Sequence edits in a nanobody directed at an archaeal DUF309 protein

The target is a DUF309 domain-containing protein from Archaea.

Target sequence: MAPLGMSDDELWRAALRHHNACDYHEAHELFEDLWLELGNRADKDIVQALAQADALAVHLETGNLRAAQRLMRQLPQLAAALPDAWRGAELRPLREWVGTVGATIPPQGDVPPAERRPPPSIGERSG

Starting nanobody, numbered sequentially along the chain: QVQLQESGGGLVQPGGSLRLSCTASESILDIKSMGWYRQISGKERELVARIARLMDSADYSDSVKGRFTITRDNTKNTVYLQMNSLKRGDTAVYYCNARIFRGGRNQEIWGQGTQVTVSS

Predicted complex (target, then binder):
């Protein structure tokens, strides 16, 4: 029997679950899968921001500061454009985290070692 | 169906250089990652280098860091492995690998392999 593929909604929920479990590499992979499946430019930009925020978390965790620096060429603009909520999830805290952490990563030159907060959880939008 | 074609293997003396190429039958903009694995005789296939699209980074095994460089050329649908300062221990069959995600499924595609022999 052929294995079943994951739907966009299944990818979204799995990516959030891994992100919220601090499994940032796995979350990145799932957000990238979703990014490849989506056709709408605005939706792709949202998911790219999420995938690259998790990639930033991985690079900071593993000390790949040059890769973190390269992400800063696109990620701040993508994150700044994030809506407050999308597909039932609150994205404002992640937008704020990218802005705060990004300010500690100069666009050129060496990236100083520093203690940096990991990204926040992505919670449901509900009262 | 994505197909991968490797080239550039051969015989080289220790300290020499080779450049491997892997050309994909489809645009590599649609591929999650591409990379190189090798199989040294009597050992299991191991990662050599991988370049990932949205990670914007390249990963290398410790044994090749500083000597090997992976790059991609989107206009030619090709990734390259530049191998410098080759050692006898680099002798292996080198396989191109691509990871794609389509129809909700991860797929791995492998090339046929190209022999690299480092010998005097």
């Amino acid at each position: 029997m052929a294995p079943l593929g994951m739907s966009d909604d299944e990818l979204w929920r799995a990516a959030l679950r891994h992100h919220n479990a601090c499994d940032y590499h796995e979350a990145h992979e799932l957000f990238e899968d979703l990014w490849l499946e989506l056709g709408n430019r605005a939706d792709k930009d949202i998911v790219q921001a999420l995938a690259q925020a998790d990639a930033l978390a991985v690079h900071l965790e593993t000390g790949n500061l040059r890769a973190a620096q390269r992400l800063m060429r696109q990620l701040p603009q993508l994150a700044a454009a994030l809506p407050d909520a999308w597909r039932g999830a609150e994205l404002r805290p992640l937008r704020e985290w990218v802005g705060t952490v990004g300010a500690t990563i100069p666009p050129q030159g060496d990236v100083p070692p520093a203690e940096r907060r990991p990204p926040p959880s992505i919670g449901e939008r509900s009262g | 169906q994505v197909q991968l074609q490797e080239s550039g293997g051969g015989l080289v003396q220790p300290g020499g250089s080779l450049r491997l190429s892997c050309t994909a039958s489809e645009s590599i903009l649609d591929i999650k990652s591409m990379g190189w694995y090798r199989q040294i005789s009597g050992k299991e296939r191991e990662l050599v280098a991988r370049i990932a699209r949205l990670m914007d980074s390249a990963d290398y095994s410790d044994s090749v860091k500083g000597r090997f460089t992976i790059t991609r050329d989107n206009t030619k649908n090709t990734v390259y492995l530049q191998m410098n300062s080759l050692k006898r221990g680099d002798t292996a069959v080198y396989y191109c690998n691509a990871r794609i995600f389509r129809g909700g499924r991860n797929q791995e595609i492998w090339g046929q392999g190209t022999q690299v022999t480092v010998s005097s």

All structures and binding effects described here are computed predictions, and none has been measured.

1. The first mutant is M55W+F101L. Binder M55, in CDR2, rests against target H25, H28, A55 and H59, while F101, in CDR3, lies on target L11, D33 and E37. The modelled interaction gets weaker. The mutant cannot be placed reliably, and the effects of the two edits cannot be separated.

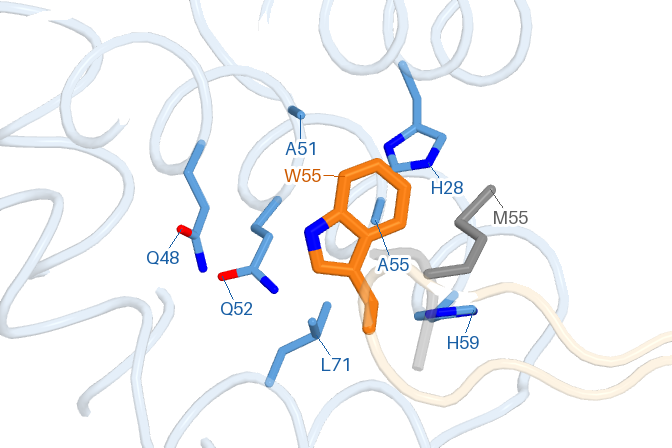
M55W, overlaid on the parent pose near target H28, A55 and H59, with the old side chain gray, the new one orange and target residues blue. Throughout, dashed lines are the polar contacts of just the one model drawn; the text goes by what most predictions agree on, which may be fewer bonds.

2. K32Y replaces a CDR1 lysine that forms salt bridges with target E29 and D33 and touches L36. Computed binding goes down. No dependable pose emerges, but the loss of a positive charge facing two carboxylates is a likely cause.

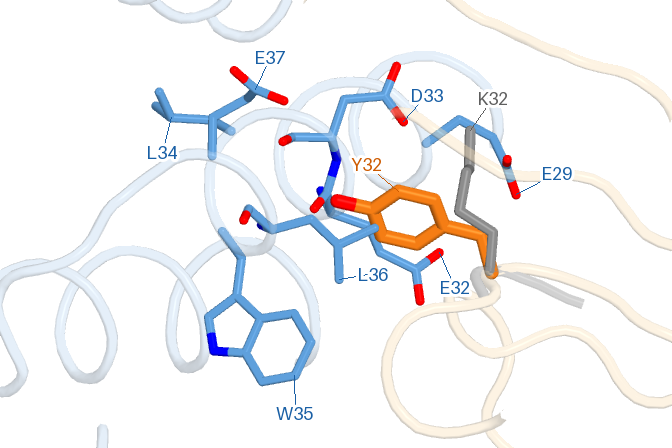
K32Y, overlaid on the parent pose beside target E29, D33 and L36.

3. D30L alters a CDR1 aspartate that only grazes target L36. The mutant underperforms in silico. Its placement is uncertain, and so marginal a contact does not explain the loss.

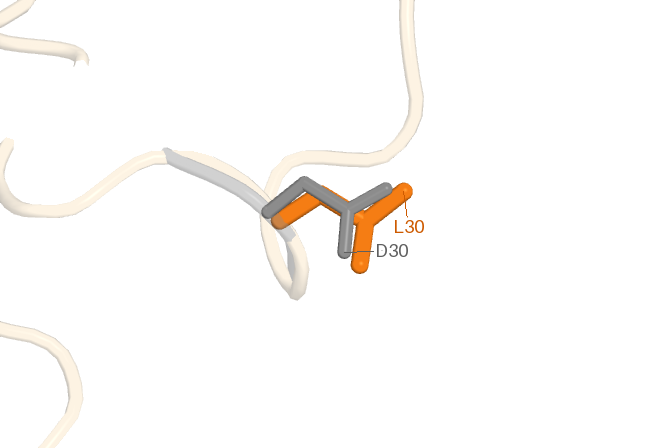
D30L, with no target residue near enough to draw.

4. S57Q lengthens a CDR2 serine in faint contact with target H59, N64, A67 and R70. The edit is predicted to be deleterious. The new contacts are unresolved, although glutamine may need more room than this site offers.

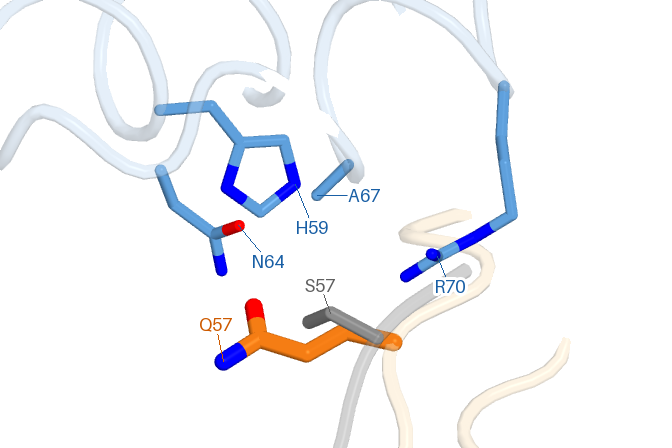
S57Q among target H59, N64, A67 and R70.

5. N106T changes a CDR3 asparagine that brushes target D33. The mutant is inferior by the score. The model settles on no clear arrangement, leaving the cause open.

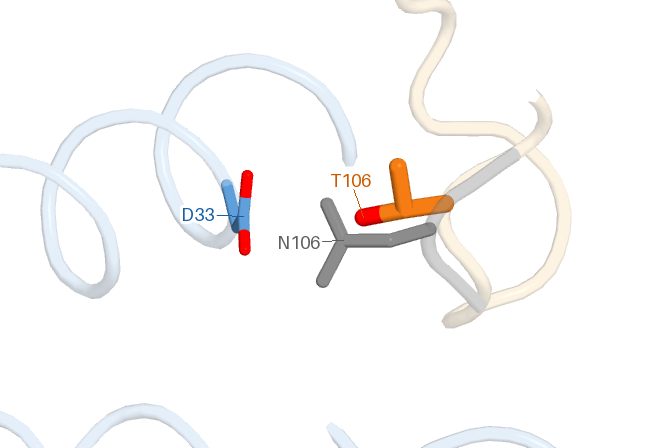
N106T beside target D33.

6. L54Y+M55Y places two tyrosines in CDR2. Binder L54 leans on target E32 and W35 and hydrogen-bonds through its backbone to E32 and Q52, while M55 meets target H25, H28, A55 and H59. Computed binding goes down. The complex is poorly defined; two rigid rings may fit badly here, though neither can be blamed individually.

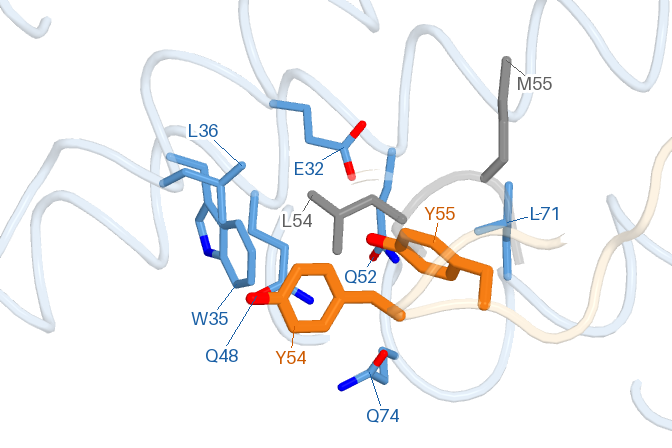
L54Y+M55Y, overlaid on the parent pose near target E32, W35 and Q52.

7. G104F adds a ring to a CDR3 glycine whose backbone hydrogen-bonds to that of target M6. The mutant underperforms in silico. It yields no trustworthy pose, but the close approach of two main chains plausibly depends on glycine's small size and flexibility.

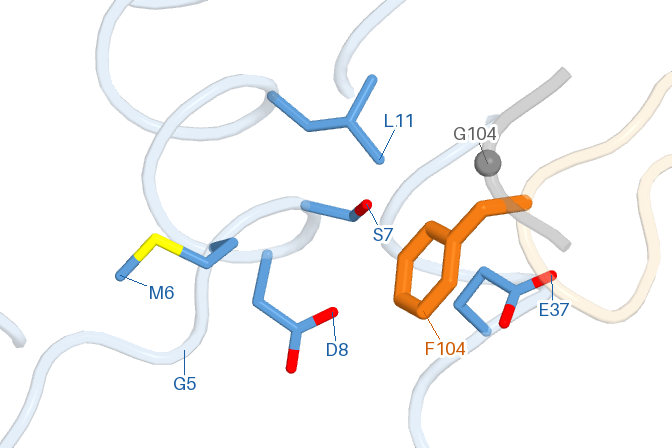
G104F near target G5, M6, L11 and E37.

8. N106D puts a negative charge on the CDR3 residue that lightly touches target D33. The edit is predicted to be beneficial and enters the parent sequence. The new aspartate sits close to D33, where like charges should repel, so the contacts do not account for the gain.

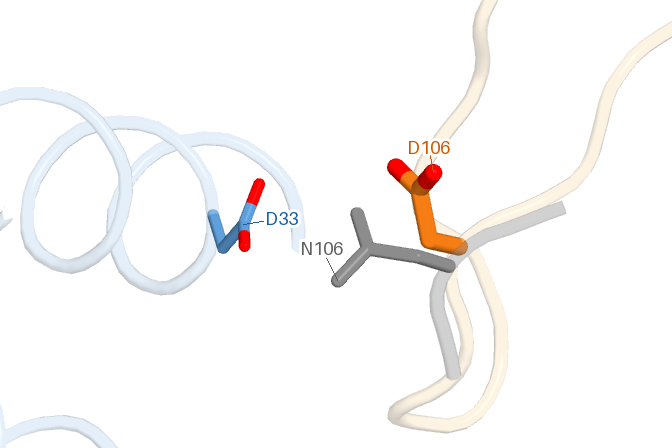
N106D beside target D33.

9. L54M+D56E changes two CDR2 residues. Binder L54 contacts target E32, W35 and Q48, with backbone hydrogen bonds to E32 and Q52, and D56 forms a salt bridge with target R70. The modelled interaction gets much stronger, and both edits join the parent sequence. M54 keeps the leucine's packing partners and the Q52 hydrogen bond, and also nestles against target H28, A51 and Q52. E56 lies along target R70 and L71, with a backbone hydrogen bond to R70 in place of the salt bridge. Elsewhere, binder M55 reaches target V58, and binder G104 loses a hydrogen bond to target E37. Broader packing by longer, flexible side chains probably explains the gain, which cannot be assigned to either edit alone.

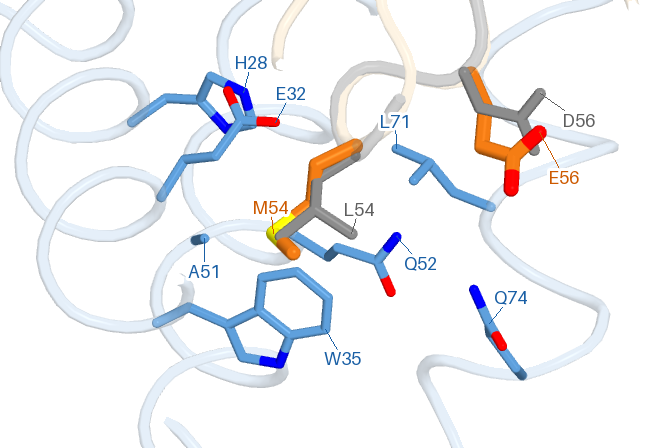
L54M+D56E with target H28, W35, A51, Q52 and L71.

10. K32R swaps one positive side chain for another in CDR1, where lysine pairs with target E29 and D33 and touches E32 and L36. Computed binding goes down sharply. Arginine pairs with E32 and D33 instead, binder R99 also loses its bridge to E29, and binder M54 parts from target H28 and A51. Charge alone appears insufficient, perhaps because the larger guanidinium group disturbs the neighbouring fit.

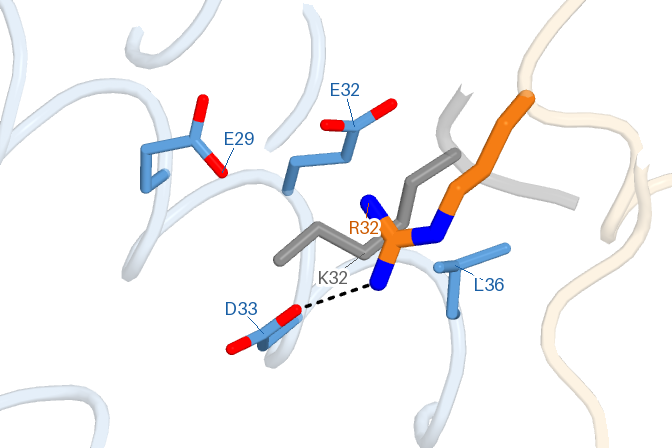
K32R with target E29, E32, D33 and L36.

11. F101L, now made alone, removes the CDR3 ring that covers target L11, D33 and E37. This mutant is far inferior by the score. Its binding geometry is uncertain, but leucine probably cannot match the reach and flat surface of phenylalanine.

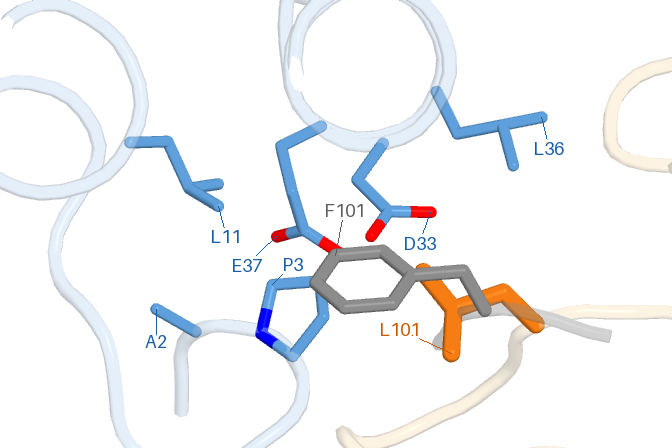
F101L near target L11, D33 and E37.

12. D106R reverses the charge of the CDR3 aspartate near target D33. The mutant greatly outperforms the parent sequence in silico and replaces it. R106 rests on D33 and forms salt bridges with both target E26 and D33, while binder R99 loses its bridge to target E29. A long cation spanning two acids likely outweighs that loss, although charge cannot explain why aspartate is preferred to asparagine.

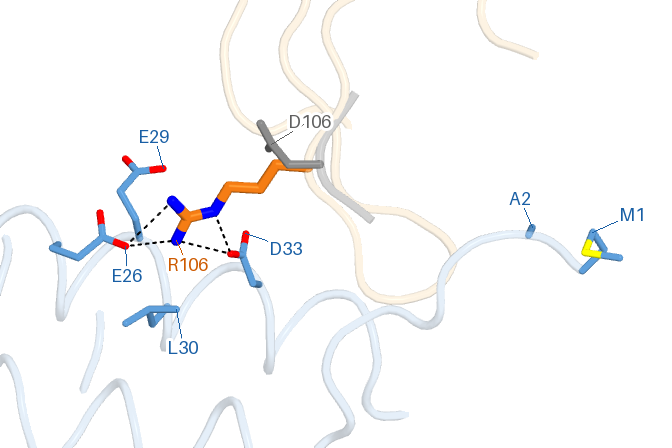
D106R with target E26, E29, L30 and D33.

13. K32Y recurs in the updated parent sequence, where the lysine still bridges target E29 and D33 and contacts E32 and L36. The edit is predicted to be strongly deleterious. Again the nanobody has no well-defined position, suggesting that binder R106 cannot make up for the missing lysine.

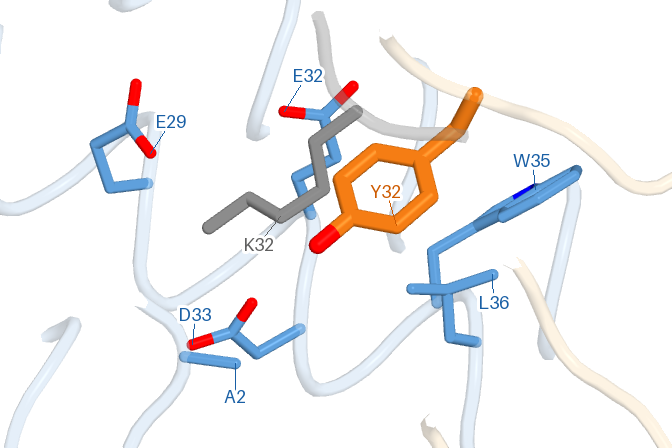
K32Y near target E29, E32, D33 and L36.

14. G104M+R106K alters both the CDR3 glycine bonded to the target M6 backbone and the arginine paired with target E26 and D33. The modelled interaction gets much weaker. M104 merely skims target L4, G5, M6 and E37, and K106 finds no lasting partner. Binder K32, M54 and F101 also lose contact with target L36, A51 and L11, respectively. Added bulk at 104, shorter reach at 106, or both may unseat the loop.

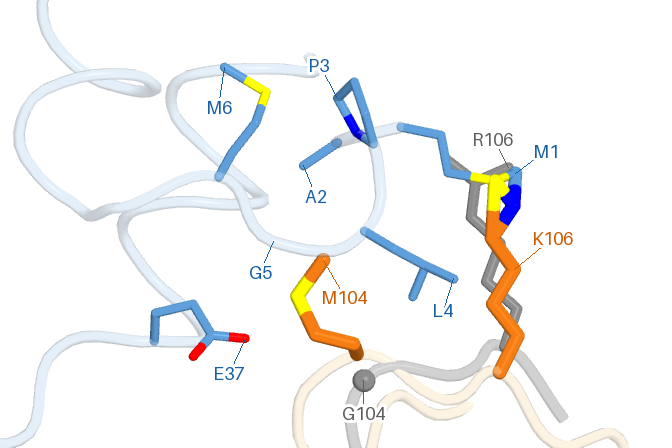
G104M+R106K near target L4, G5, M6 and E37, with the parent binder overlaid on the new pose.

15. F101V puts a small branched side chain in place of the CDR3 ring on target L11, D33 and E37. Computed binding goes down steeply. Valine touches D33, L36 and E37 but misses L11, while binder K32, G103 and G104 gain hydrogen bonds to target E29, G5 and E37, respectively. These apparently cannot replace the ring's hydrophobic packing, in keeping with the leucine result.

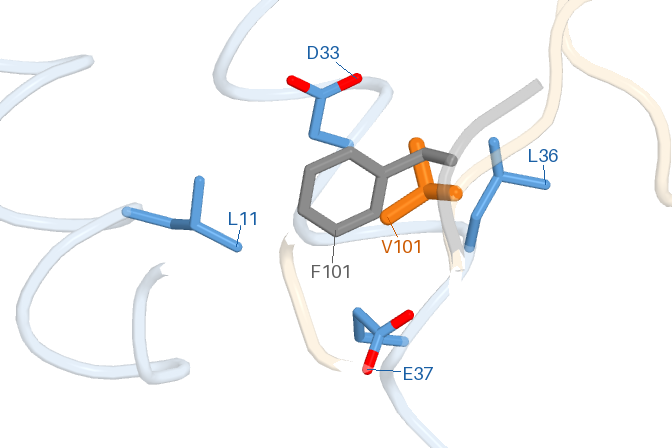
F101V with target L11, D33, L36 and E37.

16. R106L substitutes a nonpolar residue for the CDR3 arginine that bridges target E26 and D33. The mutant underperforms in silico by a wide margin. Leucine makes no persistent contact, although binder K32 gains a hydrogen bond to the target E29 backbone, and binder G103 and G104 gain bonds to target E37. The lost salt bridges are the most likely cause.

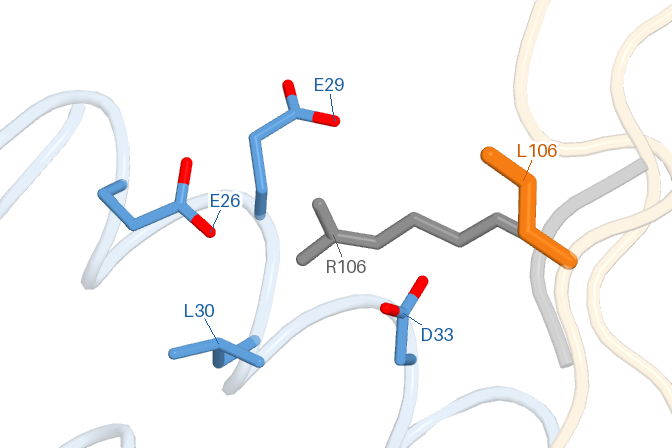
R106L with target E26, E29, L30 and D33.

The best design overall carries L54M+D56E+N106R, with position 106 reached by way of aspartate. It is far superior to the starting nanobody by the score, and its interface is predicted with confidence.

Final sequence: QVQLQESGGGLVQPGGSLRLSCTASESILDIKSMGWYRQISGKERELVARIARMMESADYSDSVKGRFTITRDNTKNTVYLQMNSLKRGDTAVYYCNARIFRGGRRQEIWGQGTQVTVSS

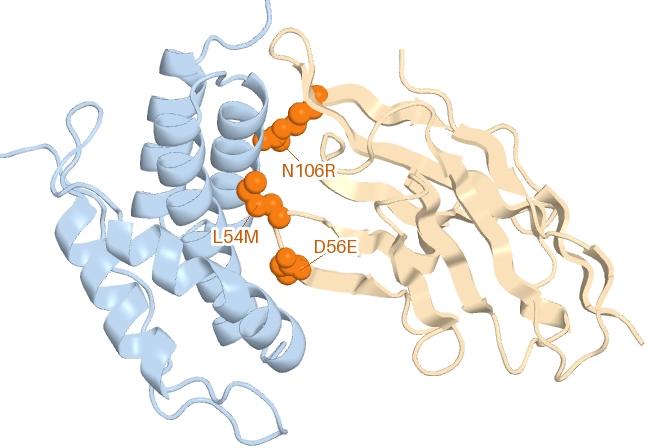
The final complex, with the target pale blue, the binder pale orange and the side chains that differ from the start as orange spheres.

Against this target, the predictions favour specific positive side chains facing the acidic helix: binder K32 for target E29 and D33, and binder R106 for target E26 and D33. In CDR2 they favour long, flexible residues, with M54 against target W35, A51 and Q52, M55 against target H28, A55 and V58, and E56 along target R70 and L71, although M54 and E56 are supported only as a pair. In CDR3 they favour an aromatic F101 that reaches target L11 and a glycine at 104 that meets the target M6 backbone. They argue against tyrosine or arginine at binder position 32, smaller aliphatic residues at 101, bulk at 104, threonine or leucine at 106, and the peripheral edits D30L and S57Q. Aromatic residues at 54 and 55 and lysine at 106 also look unfavourable, but that evidence comes only from combined edits.